# Reading the interface of a minibinder and a RING-type E3 ubiquitin transferase

Target, a RING-type E3 ubiquitin transferase from Littorina saxatilis (possibly one domain of it): MSAQDSNNQEGTRQEIESLPPGLNYLKGLEELMKCPICFDYLQAPMLLPNCDHNYCSLCIRKYLTLKEQCPACGCKASSNLLRSNQIFAKVIKQFKTIA

Starting design, an 87-residue minibinder with four helices: MSEEEEKKIEKSIEILREILKSADEDEKDQVKNLRKIIEKIAKKFPSKKVRKRIKKAAKRMAKEPKELSEEDAEVIVLAFYAYAKAQ

This is the structural model for those sequences.
Amino acid sequence: MSAQDSNNQEGTRQEIESLPPGLNYLKGLEELMKCPICFDYLQAPMLLPNCDHNYCSLCIRKYLTLKEQCPACGCKASSNLLRSNQIFAKVIKQFKTIA
Amino acid sequence: MSEEEEKKIEKSIEILREILKSADEDEKDQVKNLRKIIEKIAKKFPSKKVRKRIKKAAKRMAKEPKELSEEDAEVIVLAFYAYAKAQ
């Protein structure tokens, strides 16, 4: 049973590594790991837990003083709902060493 | 894939497992958010088999983060790596 998982794992690895060309992956990657406000890699990422969006701490705190909603989706938000996202910060840091 | 790239991937697998093994209960929303990010990456793959495998790894990661298997961690790391290389 573990041998079948190992064989399927190798095929899955090969398919993952052969991601097709012709899509604009640069925009997709920037959306995932970069702050939608400042367009740099997330710094001190803050999570809005109701809508799954991440922002730099400074960026989202400034935005929320102007408009109490998520900039990406418009969900109601406020500074007291922000949660630190240190797990994603660590993932981003490690992922940058691969790139 | 070069030997250098293989070593970076192996190191990333170990680090991902360490990050999740040390996650505590007040970080549960952060783990759920990471699952959602991985699922967004999965949507970029055209193969249904690959999408399902990445989503399965992410689901198990979020359910039992301290028990993330090496195989599931490898799938997650490879998904990130392939996504980055498409730049």

The site includes the target's helix from Q9 to E17, its loop and helix from Y25 to M33, its strand residues L47, D52 and N54, and its stretch from S84 to A99.

All structures and binding effects described here are computed, and however plausible, none is a measurement. Each variant is compared with the parent sequence, the best design so far, and a mutation carries forward only where stated. Residues belong to the binder unless marked as the target's.

## 1. N33A

Problem: N33, in helix 2, rests against target L47 and hydrogen-bonds to target N54, N85 and the D52 backbone. Is N33A predicted to damage binding?

Solution: It is, severely. Alanine still meets target L47 but makes none of the hydrogen bonds, which probably explains the loss.

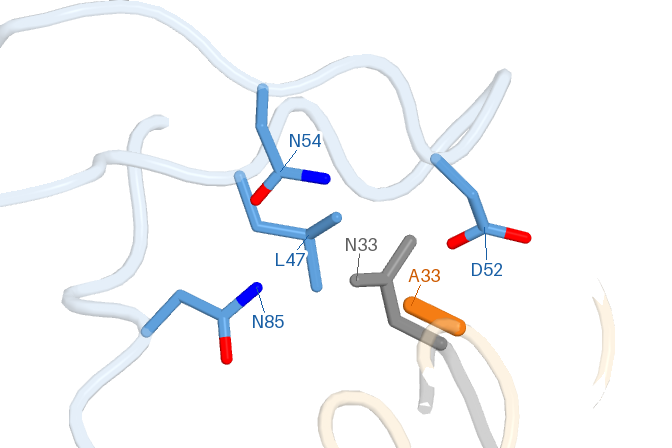
N33A beside target L47, D52, N54 and N85, with the old side chain gray, the new one orange and target residues blue. Dashes in these pictures mark polar contacts in a single prediction; a bond that most other predictions lack is treated as absent in the text.

## 2. S47E

Problem: S47, in a loop, grazes target E15. How should S47E rank against the parent sequence?

Solution: Level with it in predicted binding. Glutamate brings a like charge near target E15, but the loop may have enough freedom to soften the repulsion.

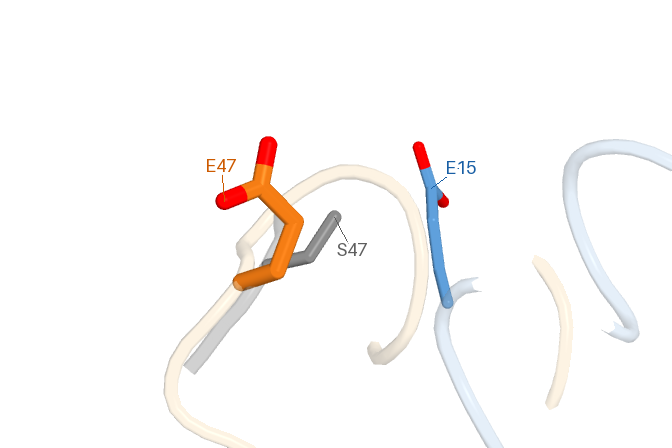
S47E with target E15.

## 3. E6K

Problem: E6, in helix 1, forms a salt bridge with target R13. Does E6K improve predicted binding?

Solution: No, it is roughly neutral. Lysine finds no lasting partner on the target, so the salt bridge appears dispensable.

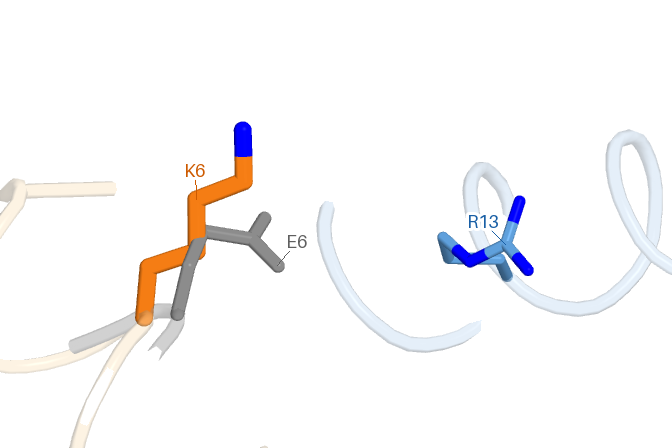
E6K with target R13.

## 4. N33I

Problem: Return to N33 and its hydrogen bonds with target D52, N54 and N85. How does N33I look for binding?

Solution: Very poor; predicted binding falls sharply. The binder cannot be placed reliably, so its contacts are unknown. Isoleucine's branched, nonpolar side chain presumably fits badly among these polar partners.

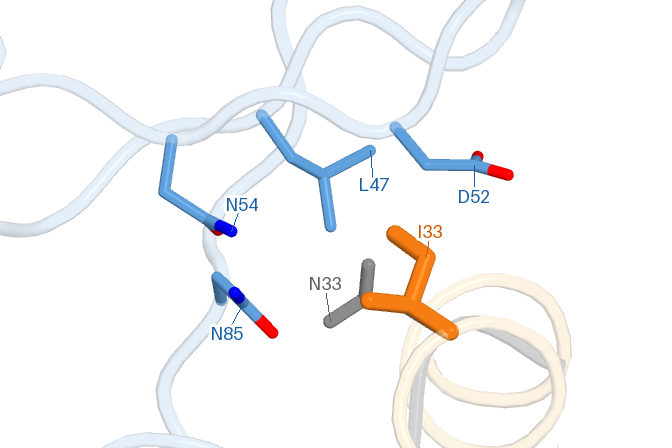
N33I with target L47, D52, N54 and N85.

## 5. S12T

Problem: S12, in helix 1, hydrogen-bonds to target Q94. Should we expect S12T to damage binding?

Solution: No, predicted binding is stable. Threonine keeps the bond and adds packing against target Q94, F95 and I98. The extra contact brings no evident benefit.

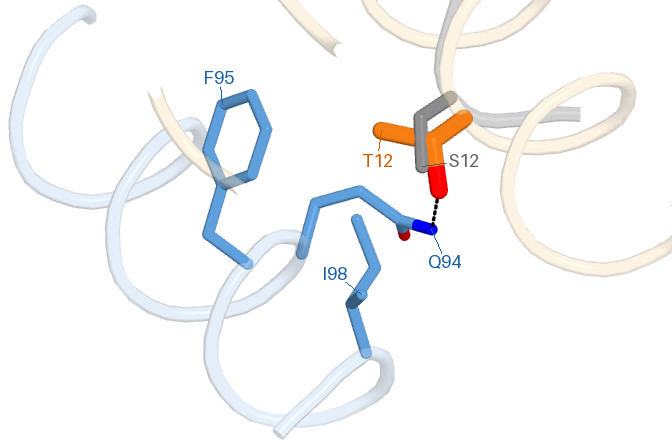
S12T with target Q94, F95 and I98.

## 6. L16D

Problem: L16, in helix 1, only brushes target V91. Where does L16D rank against the parent sequence?

Solution: Below it in predicted binding. Aspartate just reaches target Q94, and elsewhere I41 loses contact with target L32. A charge in largely nonpolar surroundings may unsettle the packing.

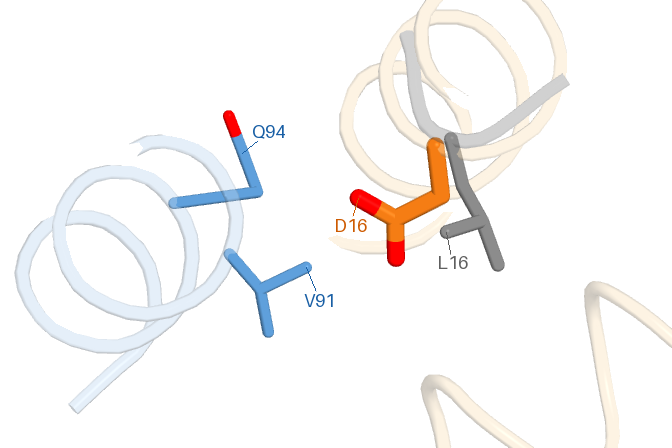
L16D with target V91 and Q94.

## 7. N33S

Problem: The N33 amide links target N54 and N85 with the target's D52 backbone. Does N33S improve binding?

Solution: No, it makes predicted binding worse. Serine retains the contact with target L47 and the bonds to target N54 and N85, but misses the backbone. This partial network may explain why it costs less than alanine or isoleucine.

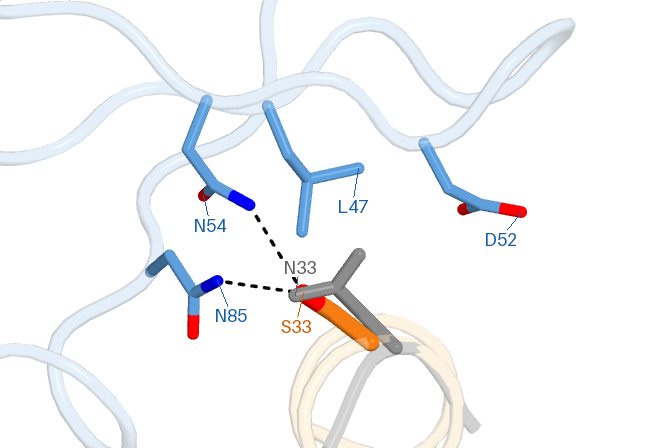
N33S with target L47, D52, N54 and N85.

## 8. L78Q

Problem: L78, in helix 4, lies against target R13 and I16. How does L78Q look for binding?

Solution: Unremarkable, with predicted binding about the same. Glutamine only skims target R13, I16 and E17, suggesting that close packing here is not essential.

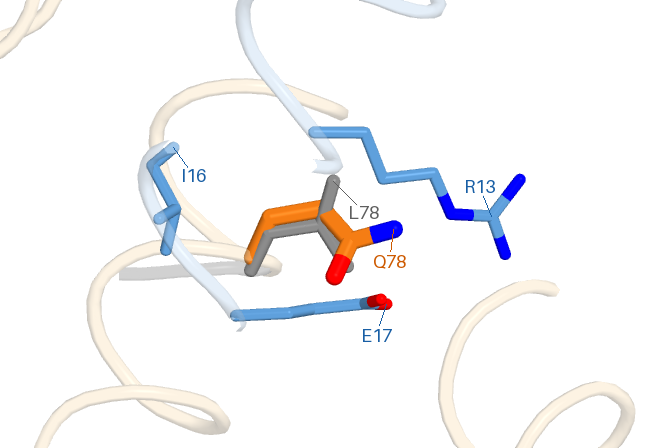
L78Q with target R13, I16 and E17.

## 9. L16V

Problem: Consider L16 again, in marginal contact with target V91. Does L16V damage binding?

Solution: It doesn't; predicted binding holds. Valine lightly touches target F95. Set beside the aspartate result, this suggests that nonpolar character matters more here than exact shape.

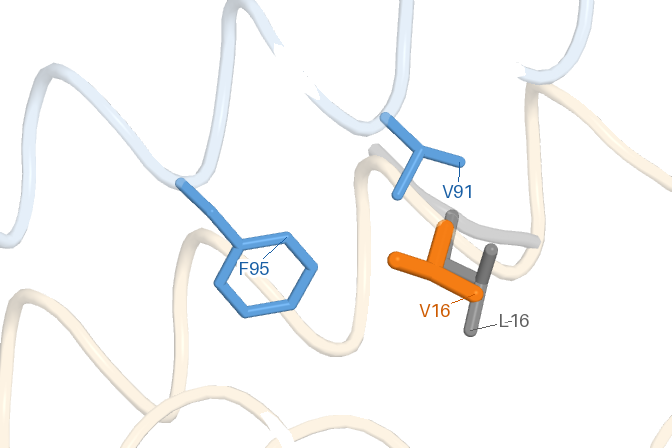
L16V with target V91 and F95.

## 10. Q30I

Problem: Q30, in helix 2, hydrogen-bonds to the backbone of target S84, Q86 and I87, and leans on target N85 and I87. How should Q30I rank against the parent sequence?

Solution: Below it in computed binding. Isoleucine nestles against target L47, R83, N85 and I87, but that packing apparently cannot replace the amide's hydrogen bonds.

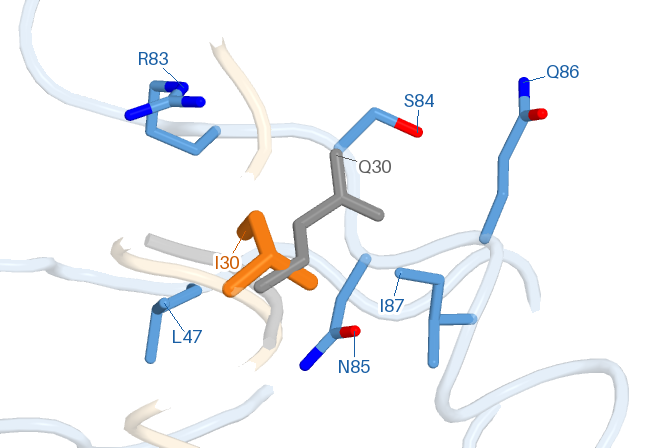
Q30I with target L47 and R83 through I87.

## 11. Q30H

Problem: Stay with Q30 and its hold on the target backbone at S84, Q86 and I87. Does Q30H improve binding?

Solution: No, predicted binding is far worse. No reliable arrangement of the complex emerges, so contacts cannot explain the result. Histidine can hydrogen-bond, but its ring may be unable to reproduce glutamine's geometry.

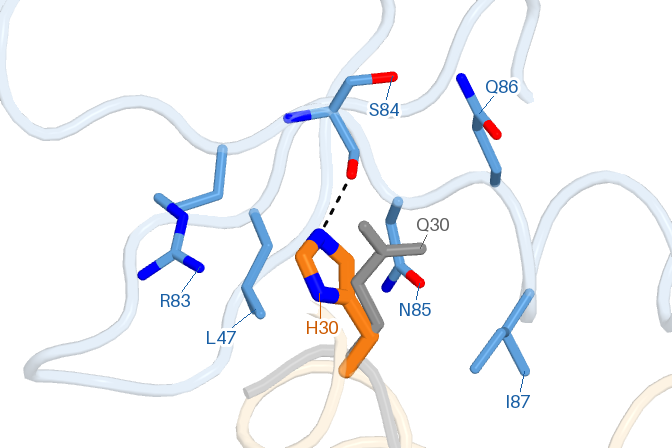
Q30H with target L47 and R83 through I87.

## 12. Y83L

Problem: Y83, in helix 4, contacts target Y25, G28, L29 and L32, and hydrogen-bonds to the backbone of target G28 and L29. How does Y83L look for binding?

Solution: Very promising: predicted binding improves greatly, and Y83L enters the parent sequence. Leucine gives up the hydrogen bonds and settles against target L29 and F95, while A84 gains contact with target I98. The smaller, nonpolar side chain probably fits this hydrophobic patch better.

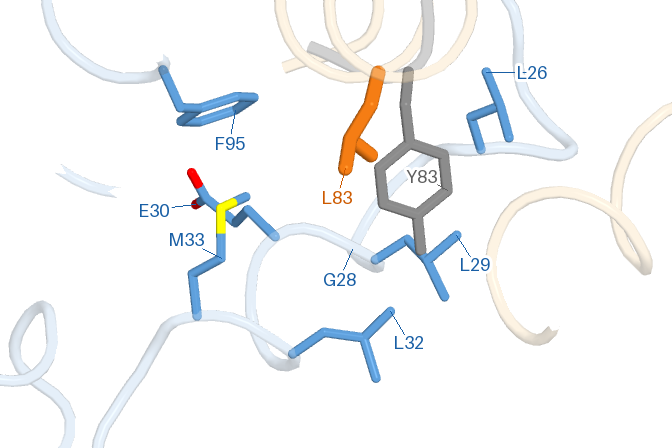
Y83L with target L26, G28, L29, L32 and F95.

## 13. A82Q

Problem: In the new parent sequence, A82 of helix 4 scarcely reaches target I16 and L26. Is A82Q expected to damage binding?

Solution: It is; predicted binding suffers. Glutamine meets target I16 and E17 and bonds to the latter's backbone. These gains do not explain the decline, though the longer side chain may crowd the interface.

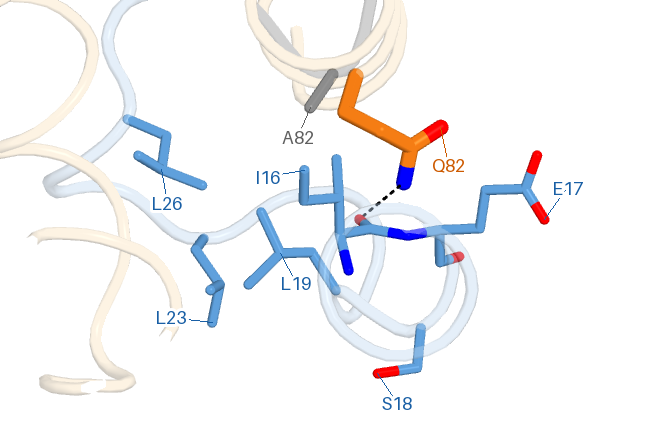
A82Q with target I16, E17 and L26.

## 14. E74S

Problem: E74, in helix 4, hydrogen-bonds to target Q9 and forms a salt bridge with target R13. Where should E74S stand against the parent sequence?

Solution: Below it in predicted binding. Serine makes no steady contact, and the bonds from S47 to target E15 and from the E71 backbone to target Q9 also disappear. E74 seems to anchor this region in a way that E6, which shares its salt-bridge partner, does not.

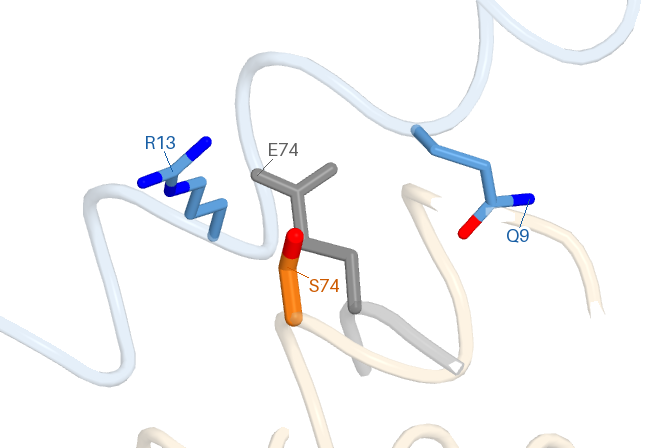
E74S with target Q9 and R13.

## 15. K44A

Problem: K44, in helix 2, presses against target L29. Does K44A improve binding?

Solution: Yes, predicted binding improves, and K44A joins Y83L in the parent sequence. Alanine only grazes target Y25, L26 and L29. The gain may come from removing a long, charged side chain from beside this hydrophobic patch.

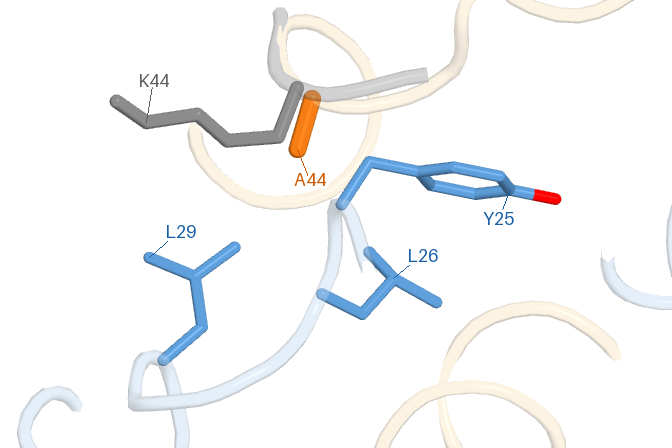
K44A with target Y25, L26 and L29.

## 16. L83Y

Problem: L83 now sits against target L26, L29 and F95. With A44 in place, how does the reversion L83Y look for binding?

Solution: Poor; predicted binding deteriorates. Tyrosine contacts target G28, L29 and L32 and bonds to the target's L29 backbone, while F45 loses its packing with target Y25 and L26. Hydrophobic fit again seems worth more here than hydrogen bonding.

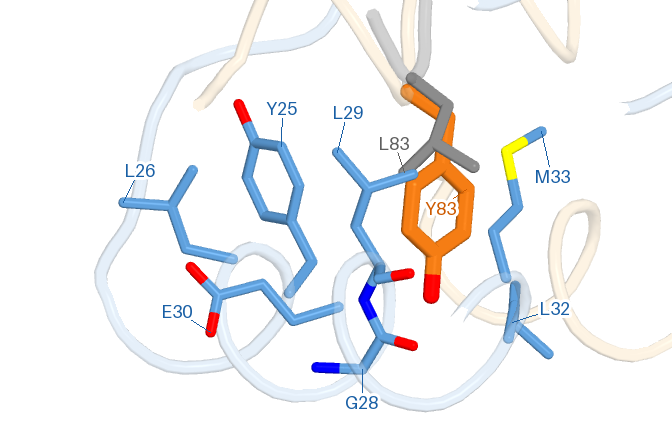
L83Y with target Y25, L26, G28, L29 and L32.

## 17. A44D

Problem: A44 lies just within reach of target Y25, L26 and L29. Does A44D damage binding?

Solution: It does; modelled binding weakens. Aspartate rests against target Y25, but F45 loses that same partner, and K36 loses its salt bridge with target D52. Since lysine also trails alanine, charge of either sign, or simply extra bulk, may be unwelcome.

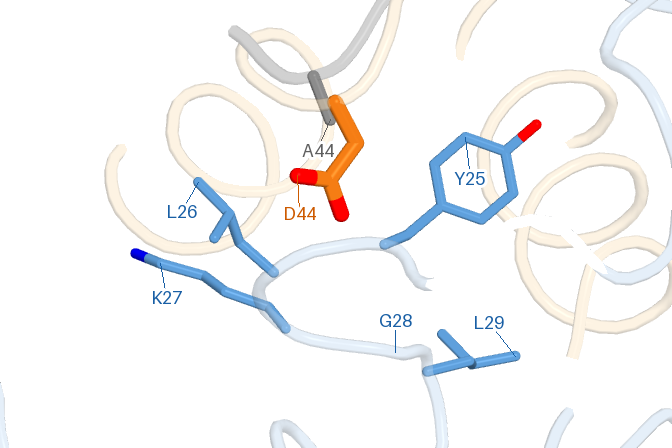
A44D with target Y25 through L29.

## 18. K40R

Problem: K40, in helix 2, lies along target L32. How should K40R rank against the parent sequence?

Solution: Level with it in predicted binding. Arginine keeps the contact, probably because both side chains offer a similar hydrocarbon stem.

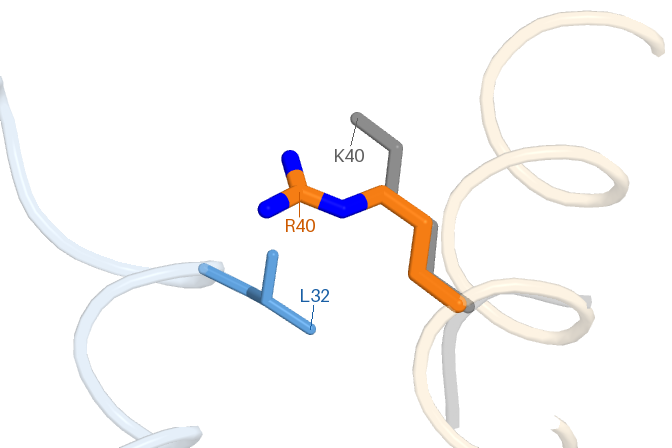
K40R with target L32.

## The resulting design

The best design is Y83L+K44A, predicted to bind far better than the start, with a confidently modelled interface.

Its sequence: MSEEEEKKIEKSIEILREILKSADEDEKDQVKNLRKIIEKIAKAFPSKKVRKRIKKAAKRMAKEPKELSEEDAEVIVLAFYALAKAQ

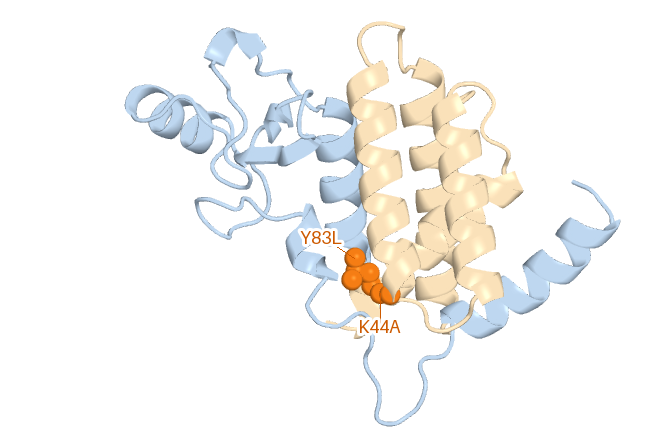
The whole final complex, with the target pale blue, the binder pale orange and the Y83L+K44A side chains as orange spheres.

## What this target wants

The predictions favor precise polar anchors: Q30 against the target backbone at S84, Q86 and I87, N33 among target D52, N54 and N85, and E74 reaching target Q9 and R13. Every replacement tried at these positions lowers predicted binding.

Near target L26 and L29, they favor compact nonpolar side chains, with leucine at binder position 83 and alanine at 44. Alanine also does better than glutamine at 82, and position 16 accepts leucine or valine. Positions 6, 12, 40, 47 and 78 each tolerate the mutation tried.

They argue against disturbing the anchors, placing aspartate at 16 or a charge at 44, and using glutamine at 82 or tyrosine at 83, even when these add hydrogen bonds.